Antibody substitutions against a DUF192 domain-containing protein

The target, a DUF192 domain-containing protein: MRDLVSIAAAEVPATRGARRKGLLGRDGIEGAFVIKPCRQVHTVGMKFAIDVAFCDRTGLVVHSATLKPGRLSRLVMRSSLAIEAEAGSFKSWGLAIGDVIEVRS

The starting antibody Fv, numbered sequentially along each chain: VH: EVQLVQSGAEVKKPGSSVKVSCKASGYTFNSYIISWVRQAPGQGLEWMGEITLIYGTTYYAQKFQGRVTITADESTSTAYMELSSLRSEDTAVYYCARTRSLAYPFDYWGQGTLVTVSS VL: NFMLTQPHSVSESPGKTVTISCTRSSGSIGRTAYQWYQQRPGSAPTTVIYRDSNRPSGVPDRFSGSIDSSSNSASLTISGLKTEDEADYYCQSFDVDIRGVVFGGGTKLTVL

Modelled complex:
């Protein structure tokens, strides 16, 4: 069982504006950034690469990828939320496809 | 120390049901997935299904859908597997095993419960 | 759904190296983690490799795991074979679409 509070500090944007902005303009992030709902992410205009995980409604990570700046992820129809972190973070945390996660705040 | 202790061997007639228990100790019960895996004599490992305790959700292999029910009692830290409409080919050792997630191994296994189905 | 295919049996002499293959029937092998279990008669399985190439504490470094994208297979390699390595070995992964565990058919290793 993966718990984002147990793995890393998470930013969960409260507004549509914050969700739309994402990590745009930042040089990096400590911990995780959670977008809900989310089925696809992009890195257009970003300054750093990210790891992204897509989770279904049961908390299962069904797809994961690393995106360089200026990229668009595949559309993950089953996804109900996305978790973004600086590239390399998921390997460090042991987060992978098949994990069952819970976002606590 | 982590332990998974299963109920004892059973002999059953065709058409009946069996319910095997798996008592967990030494860890936070709700933080793990419990799976049931069986092994017929001389055969390989066969995954039957699981319960994800934090959400209380169950998932079953298609082969057993409709015949298997996996439950848990959090107050006693015990998981159960019930297999109905037993046939002779259901004779096997039944294991419970825990994992953190589908991405991780079954790191602790119960001792196994032999279920023999014969007329 | 996919299957994991292992050779039914392999054998090799003490001190030599054996590799047990685990071939995925469909979909890319690199998407999901692979585990390897050792099972001796009368005992529950024990983990010898997890998440493709990691060893649990207590497993000798002569056990190693790898993924080969070109053959769509995972492999368990045991070097410096000892008679105590004689056992059944299972690979295991999972299917995120049906949320289910998949075992290979198992390989009997004989050390002669």

All structures and binding changes here are computed predictions, not laboratory measurements.

1. Heavy-chain Arg100 forms a backbone hydrogen bond with target Met1 near the like-charged Arg2, while light-chain Asp97 salt-bridges target Arg78. How is binding affected by heavy-chain Arg100Lys/light-chain Asp97Gly? Prediction: Very negatively. No reliable complex emerges. Losing the salt bridge may contribute, but neither substitution is tested alone, and the starting design remains the running best.

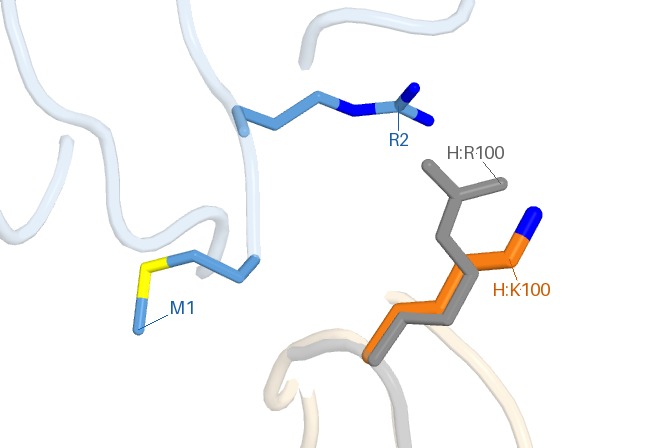
Heavy-chain Arg100Lys overlaid on the earlier pose, with the old side chain gray, the new one orange and target Met1 and Arg2 blue. In every panel, a dashed line is a polar contact in that particular model; only those that persist from model to model count as bonds in the text.

2. Light-chain Val96 hydrogen-bonds through its backbone to target Arg78, and light-chain Gly100 has no stable contact. What happens to binding with light-chain Val96Ile/Gly100Ala? Prediction: It improves, and both substitutions carry forward. Ile96 keeps the bond and nestles against target Leu60, Val62 and Ile97, while heavy-chain Arg100 now rests against target Arg2. Ala100 makes no lasting contact, so better hydrophobic filling by isoleucine is the likelier explanation, though untested alone.

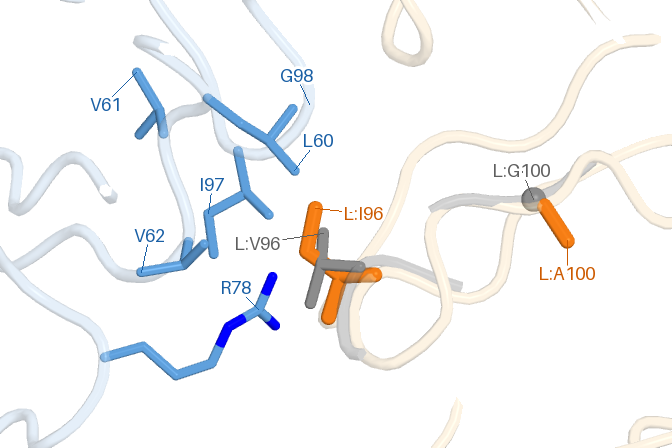
Light-chain Val96Ile/Gly100Ala with target Leu60, Val62, Arg78 and Ile97.

3. Heavy-chain Thr52 grazes target Val100, heavy-chain Tyr104 hydrogen-bonds to the target's Gly94 backbone, and light-chain Ala33 lacks a steady partner. How does heavy-chain Thr52Leu/Tyr104Arg with light-chain Ala33Leu compare with the running best? Prediction: It outperforms and replaces it. Arg104 keeps the bond and adds a salt bridge to target Asp99, plausibly a helpful charge match. Leu52 brushes target Thr58 and Val100, and Leu33 brushes target Ala96. The pose shifts, bringing heavy-chain Ile54 against target Glu102 and giving heavy-chain Ala103 a backbone bond to target Gly98. Heavy-chain Tyr55 trades target Val100 and Ile101 for Thr58, and heavy-chain Arg100 loses its packing with target Arg2.

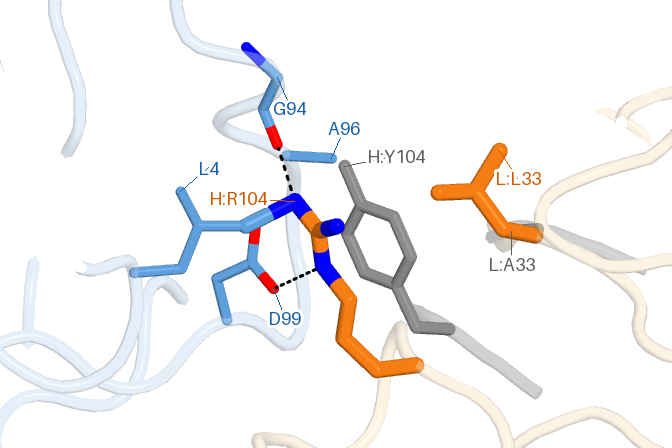
Heavy-chain Tyr104Arg/light-chain Ala33Leu with target Gly94, Ala96 and Asp99.

4. Heavy-chain Ile33 skims target Val100, heavy-chain Arg100 now salt-bridges target Asp3, and heavy-chain Ala103 lies against target Gly98, bonded backbone to backbone. How is binding affected by heavy-chain Ile33Val/Arg100Trp/Ala103Leu? Prediction: It suffers greatly, and the mutant's placement is uncertain. Tryptophan cannot keep the salt bridge, and leucine may crowd the paired backbones.

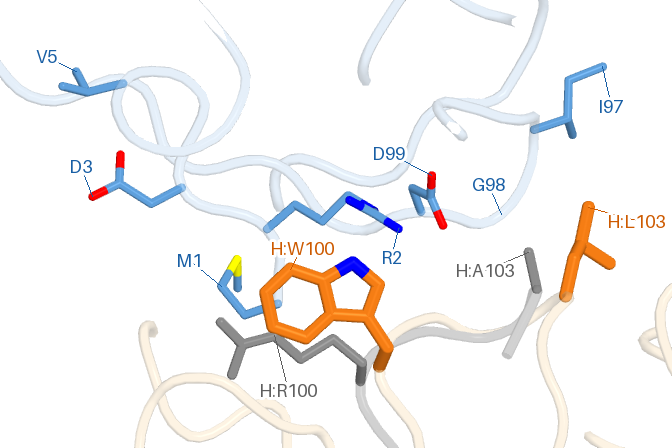
Heavy-chain Arg100Trp/Ala103Leu with target Arg2, Asp3, Gly98 and Asp99.

5. Heavy-chain Ser101 touches and hydrogen-bonds to target Asp99, while light-chain Leu33 just reaches target Ala96. What happens to binding with heavy-chain Ser101Arg/light-chain Leu33Tyr? Prediction: It gets much weaker, with no dependable structure to inspect. Arginine may be too long for serine's place despite the nearby negative charge, though tyrosine could also interfere.

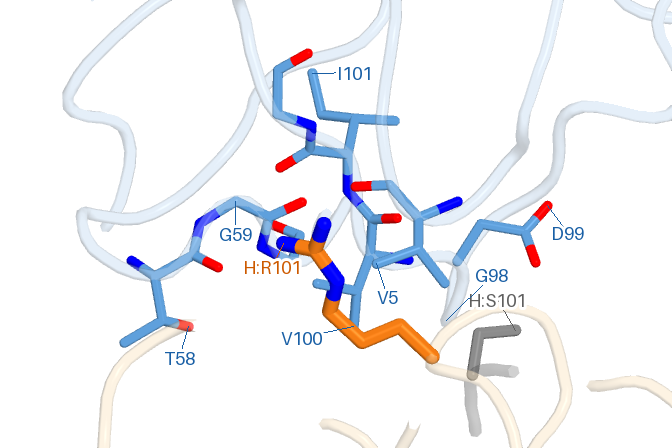
Heavy-chain Ser101Arg overlaid on the earlier pose, with target Gly98, Asp99 and Val100.

6. Heavy-chain Ile33 lightly contacts target Val100. Heavy-chain Leu102 presses against target Leu60 and Gly98, sharing a backbone bond with the latter. How does heavy-chain Ile33Glu/Leu102Ile compare with the running best in affinity? Prediction: It falls far short, and no clear binding mode appears. Glutamate puts charge near a nonpolar side chain, and isoleucine's branching close to the backbone may disturb the bond.

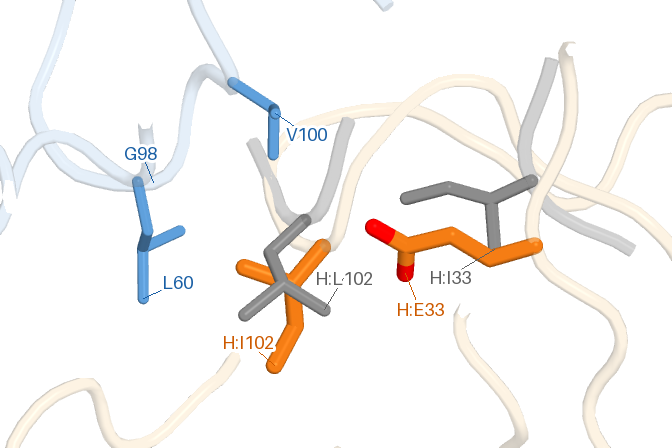
Heavy-chain Ile33Glu/Leu102Ile with target Leu60, Gly98 and Val100.

7. Heavy-chain Tyr55 leans on target Thr58, and heavy-chain Ser101 hydrogen-bonds to target Asp99. How is binding affected by heavy-chain Tyr55Val/Ser101Asn? Prediction: Very negatively, leaving the new contacts unresolved. Valine may not reach the threonine, and asparagine, although polar, may need more room than serine.

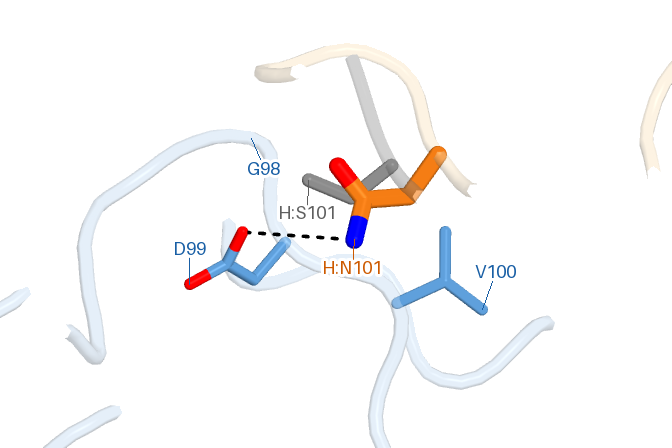
Heavy-chain Ser101Asn with target Gly98, Asp99 and Val100.

8. Heavy-chain Ser101 and Leu102 together hold target Asp99, Gly98 and Leu60. What happens to binding with heavy-chain Ser101Lys/Leu102His? Prediction: It weakens sharply, and the antibody cannot be placed reliably. Lysine's length or histidine's polar ring may spoil the close fit of this CDR-H3 segment.

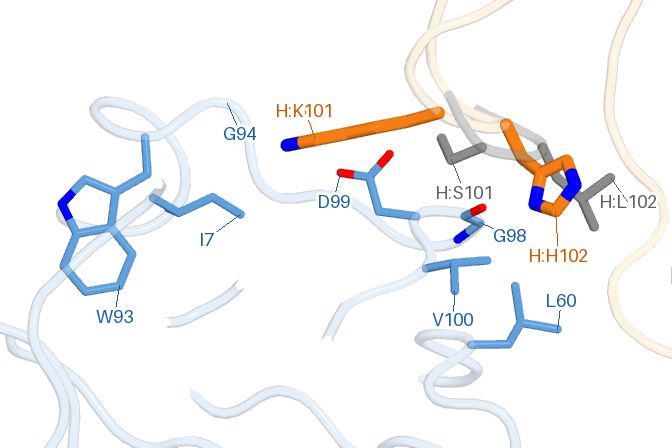
Heavy-chain Ser101Lys/Leu102His with target Leu60, Gly98 and Asp99.

9. Heavy-chain Ala103 pairs backbones with target Gly98. Light-chain Arg51 hydrogen-bonds to the target's Gly94 backbone and salt-bridges its Asp99. How does heavy-chain Ala103His/light-chain Arg51His compare with the running best? Prediction: It falls far below, without a trustworthy complex. Histidine may be too bulky to replace alanine, yet too short and weakly charged to replace arginine.

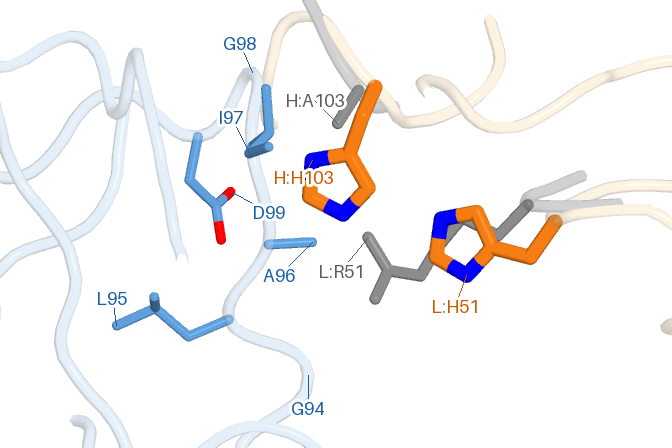
Heavy-chain Ala103His/light-chain Arg51His with target Gly94, Gly98 and Asp99.

10. Heavy-chain Arg100 salt-bridges target Asp3, and light-chain Ile96 covers target Leu60, Val62 and Ile97. How is binding affected by heavy-chain Arg100Phe/light-chain Ile96Val? Prediction: It drops steeply, and no convincing arrangement is found. Phenylalanine removes the charge, while returning to valine probably surrenders hydrophobic contact.

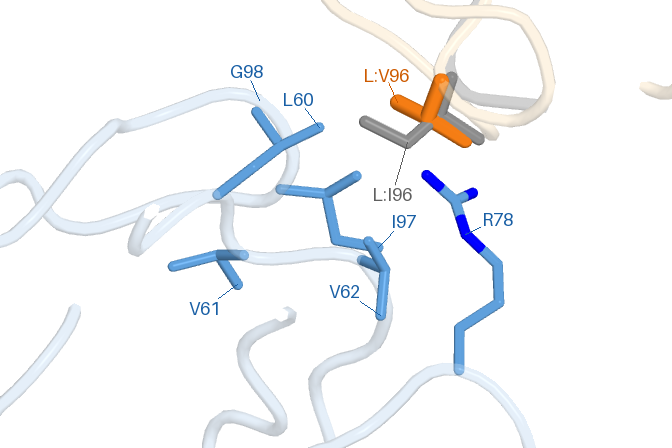
Light-chain Ile96Val overlaid on the earlier pose, with target Leu60, Val62, Arg78 and Ile97.

11. Heavy-chain Leu53 has no persistent contact, while heavy-chain Ile54 sits against target Glu102. What happens to binding with heavy-chain Leu53Pro/Ile54Lys? Prediction: It improves, and this mutant becomes the running best. Lys54 salt-bridges the glutamate, probably suiting it better than a nonpolar neighbour does. Pro53 has no steady partner but might shape the loop. Heavy-chain Leu52 and Ala103 gain packing with target Thr58 and Asp99, respectively, and heavy-chain Ser101 switches its hydrogen bond to the target's Gly98 backbone. Heavy-chain Leu102 loses its packing with target Gly98, and heavy-chain Arg104 its bond to target Gly94.

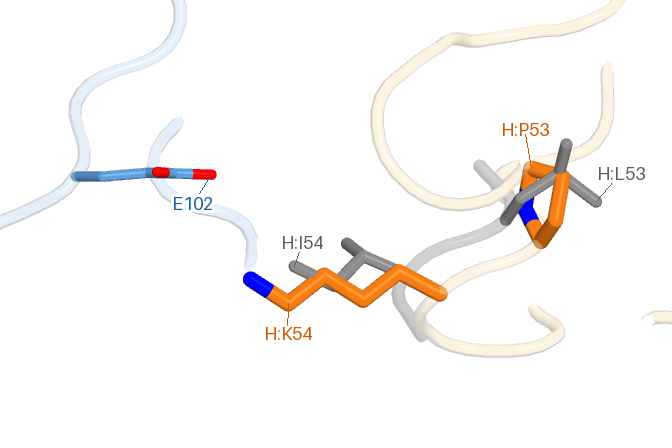
Heavy-chain Leu53Pro/Ile54Lys with target Glu102, the earlier binder overlaid on the mutant's pose.

12. Heavy-chain Leu102 touches target Leu60 and bonds to the target's Gly98 backbone, while light-chain Phe94 lies on target Ile97 and Gly98. How does heavy-chain Leu102Ile/light-chain Phe94Trp compare with the running best in affinity? Prediction: It falls far short, with no settled orientation. Both substitutions stay hydrophobic, suggesting that shape matters at one or both sites.

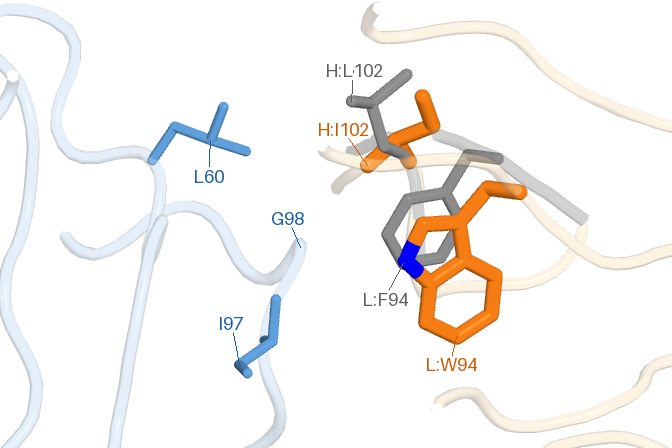
Heavy-chain Leu102Ile/light-chain Phe94Trp with target Leu60, Ile97 and Gly98.

13. Heavy-chain Leu52 and Tyr55 rest on target Thr58, and light-chain Arg31 grazes target Ile97. How is binding affected by heavy-chain Leu52Tyr/Tyr55Met with light-chain Arg31Phe? Prediction: Negatively. Tyr52 meets target Val100 instead, Met55 only skims target Arg57 and Thr58, and Phe31 grazes the same isoleucine. Looser packing around the threonine may outweigh the contacts that heavy-chain Arg100, Ser101 and Leu102 regain with target Asp3, Asp99 and Gly98, respectively.

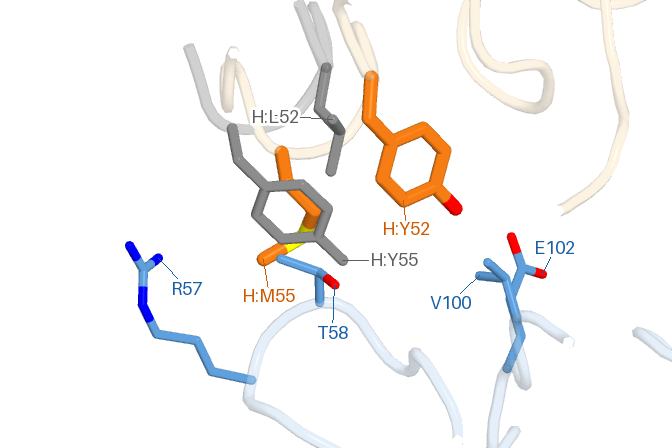
Heavy-chain Leu52Tyr/Tyr55Met with target Arg57, Thr58 and Val100.

14. Heavy-chain Leu52 contacts target Thr58, and heavy-chain Arg104 lies near the like-charged target Arg2. Heavy-chain Ser101 bonds to target Gly98 and fits against target Asp99 and Val100. What happens to binding with heavy-chain Leu52Ser/Ser101Asn/Arg104Ile? Prediction: It gets much weaker, and the interface is undefined. Lost packing, crowding by asparagine or reduced positive charge near the aspartate may outweigh any relief from repulsion.

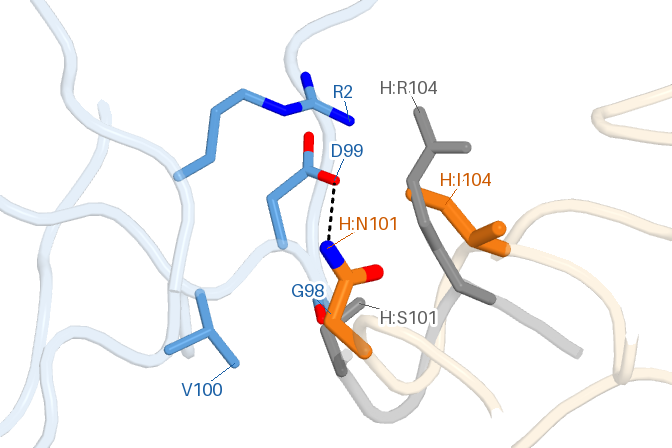
Heavy-chain Ser101Asn/Arg104Ile with target Arg2, Gly98, Asp99 and Val100.

15. Light-chain Arg31 brushes target Ile97. Light-chain Ile96 covers target Leu60, Val62 and Ile97, and its backbone bonds to target Arg78. How does light-chain Arg31Tyr/Ile96Met compare with the running best? Prediction: It falls far short. Both new residues keep the old contacts, and Met96 and heavy-chain Leu102 even add packing against target Gly98. The contacts do not explain this loss.

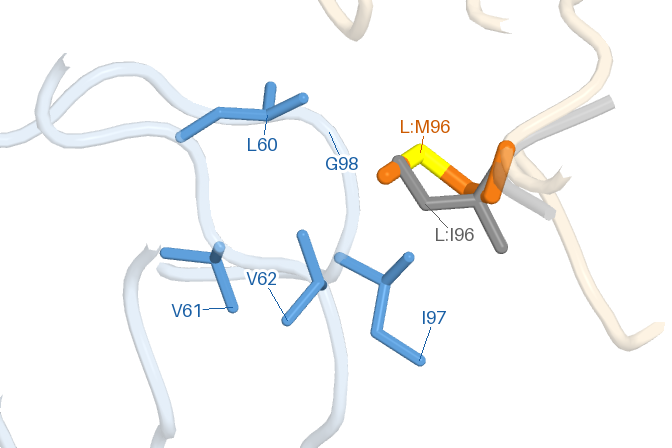
Light-chain Ile96Met with target Leu60, Val62, Ile97 and Gly98.

The overall best is mutant 11, carrying heavy-chain Thr52Leu/Leu53Pro/Ile54Lys/Tyr104Arg and light-chain Ala33Leu/Val96Ile/Gly100Ala. It is predicted to bind far better than the starting design, with moderate confidence in its modelled interface.

Its sequence: VH: EVQLVQSGAEVKKPGSSVKVSCKASGYTFNSYIISWVRQAPGQGLEWMGEILPKYGTTYYAQKFQGRVTITADESTSTAYMELSSLRSEDTAVYYCARTRSLARPFDYWGQGTLVTVSS VL: NFMLTQPHSVSESPGKTVTISCTRSSGSIGRTLYQWYQQRPGSAPTTVIYRDSNRPSGVPDRFSGSIDSSSNSASLTISGLKTEDEADYYCQSFDIDIRAVVFGGGTKLTVL

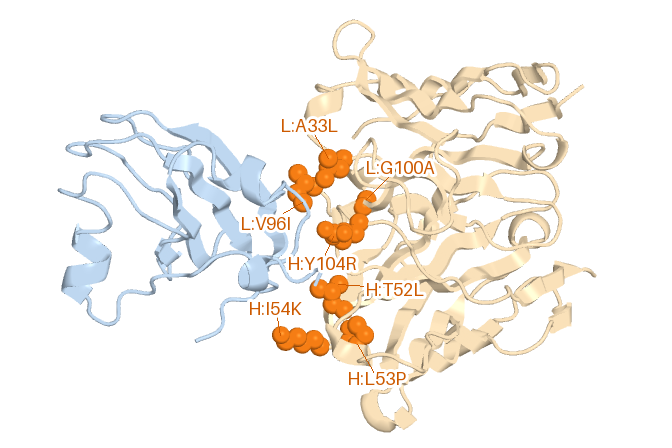
The final complex, with the target pale blue, the binder pale orange and side chains that differ from the start as orange spheres.

The predictions favor a CDR-H3 fitted closely to target Gly98 and Asp99: small, polar heavy-chain Ser101, followed by hydrophobic Leu102 and compact Ala103, both making backbone hydrogen bonds. Around it, they favor nonpolar cover from light-chain Ile96, Phe94 and Leu33 across target Leu60, Val62, Ala96 and Ile97, and from heavy-chain Leu52 and Tyr55 on target Thr58. Acidic residues take positive partners: heavy-chain Lys54 for target Glu102, light-chain Arg51 for target Asp99, and light-chain Arg99 for target Asp56.

The predictions disfavor mutants that enlarge heavy-chain Ser101 or Ala103, replace heavy-chain Arg100 or Leu102, loosen the packing on target Thr58, or replace light-chain Arg51, Phe94 or Ile96. Every mutant combines substitutions, so each of these preferences remains an inference.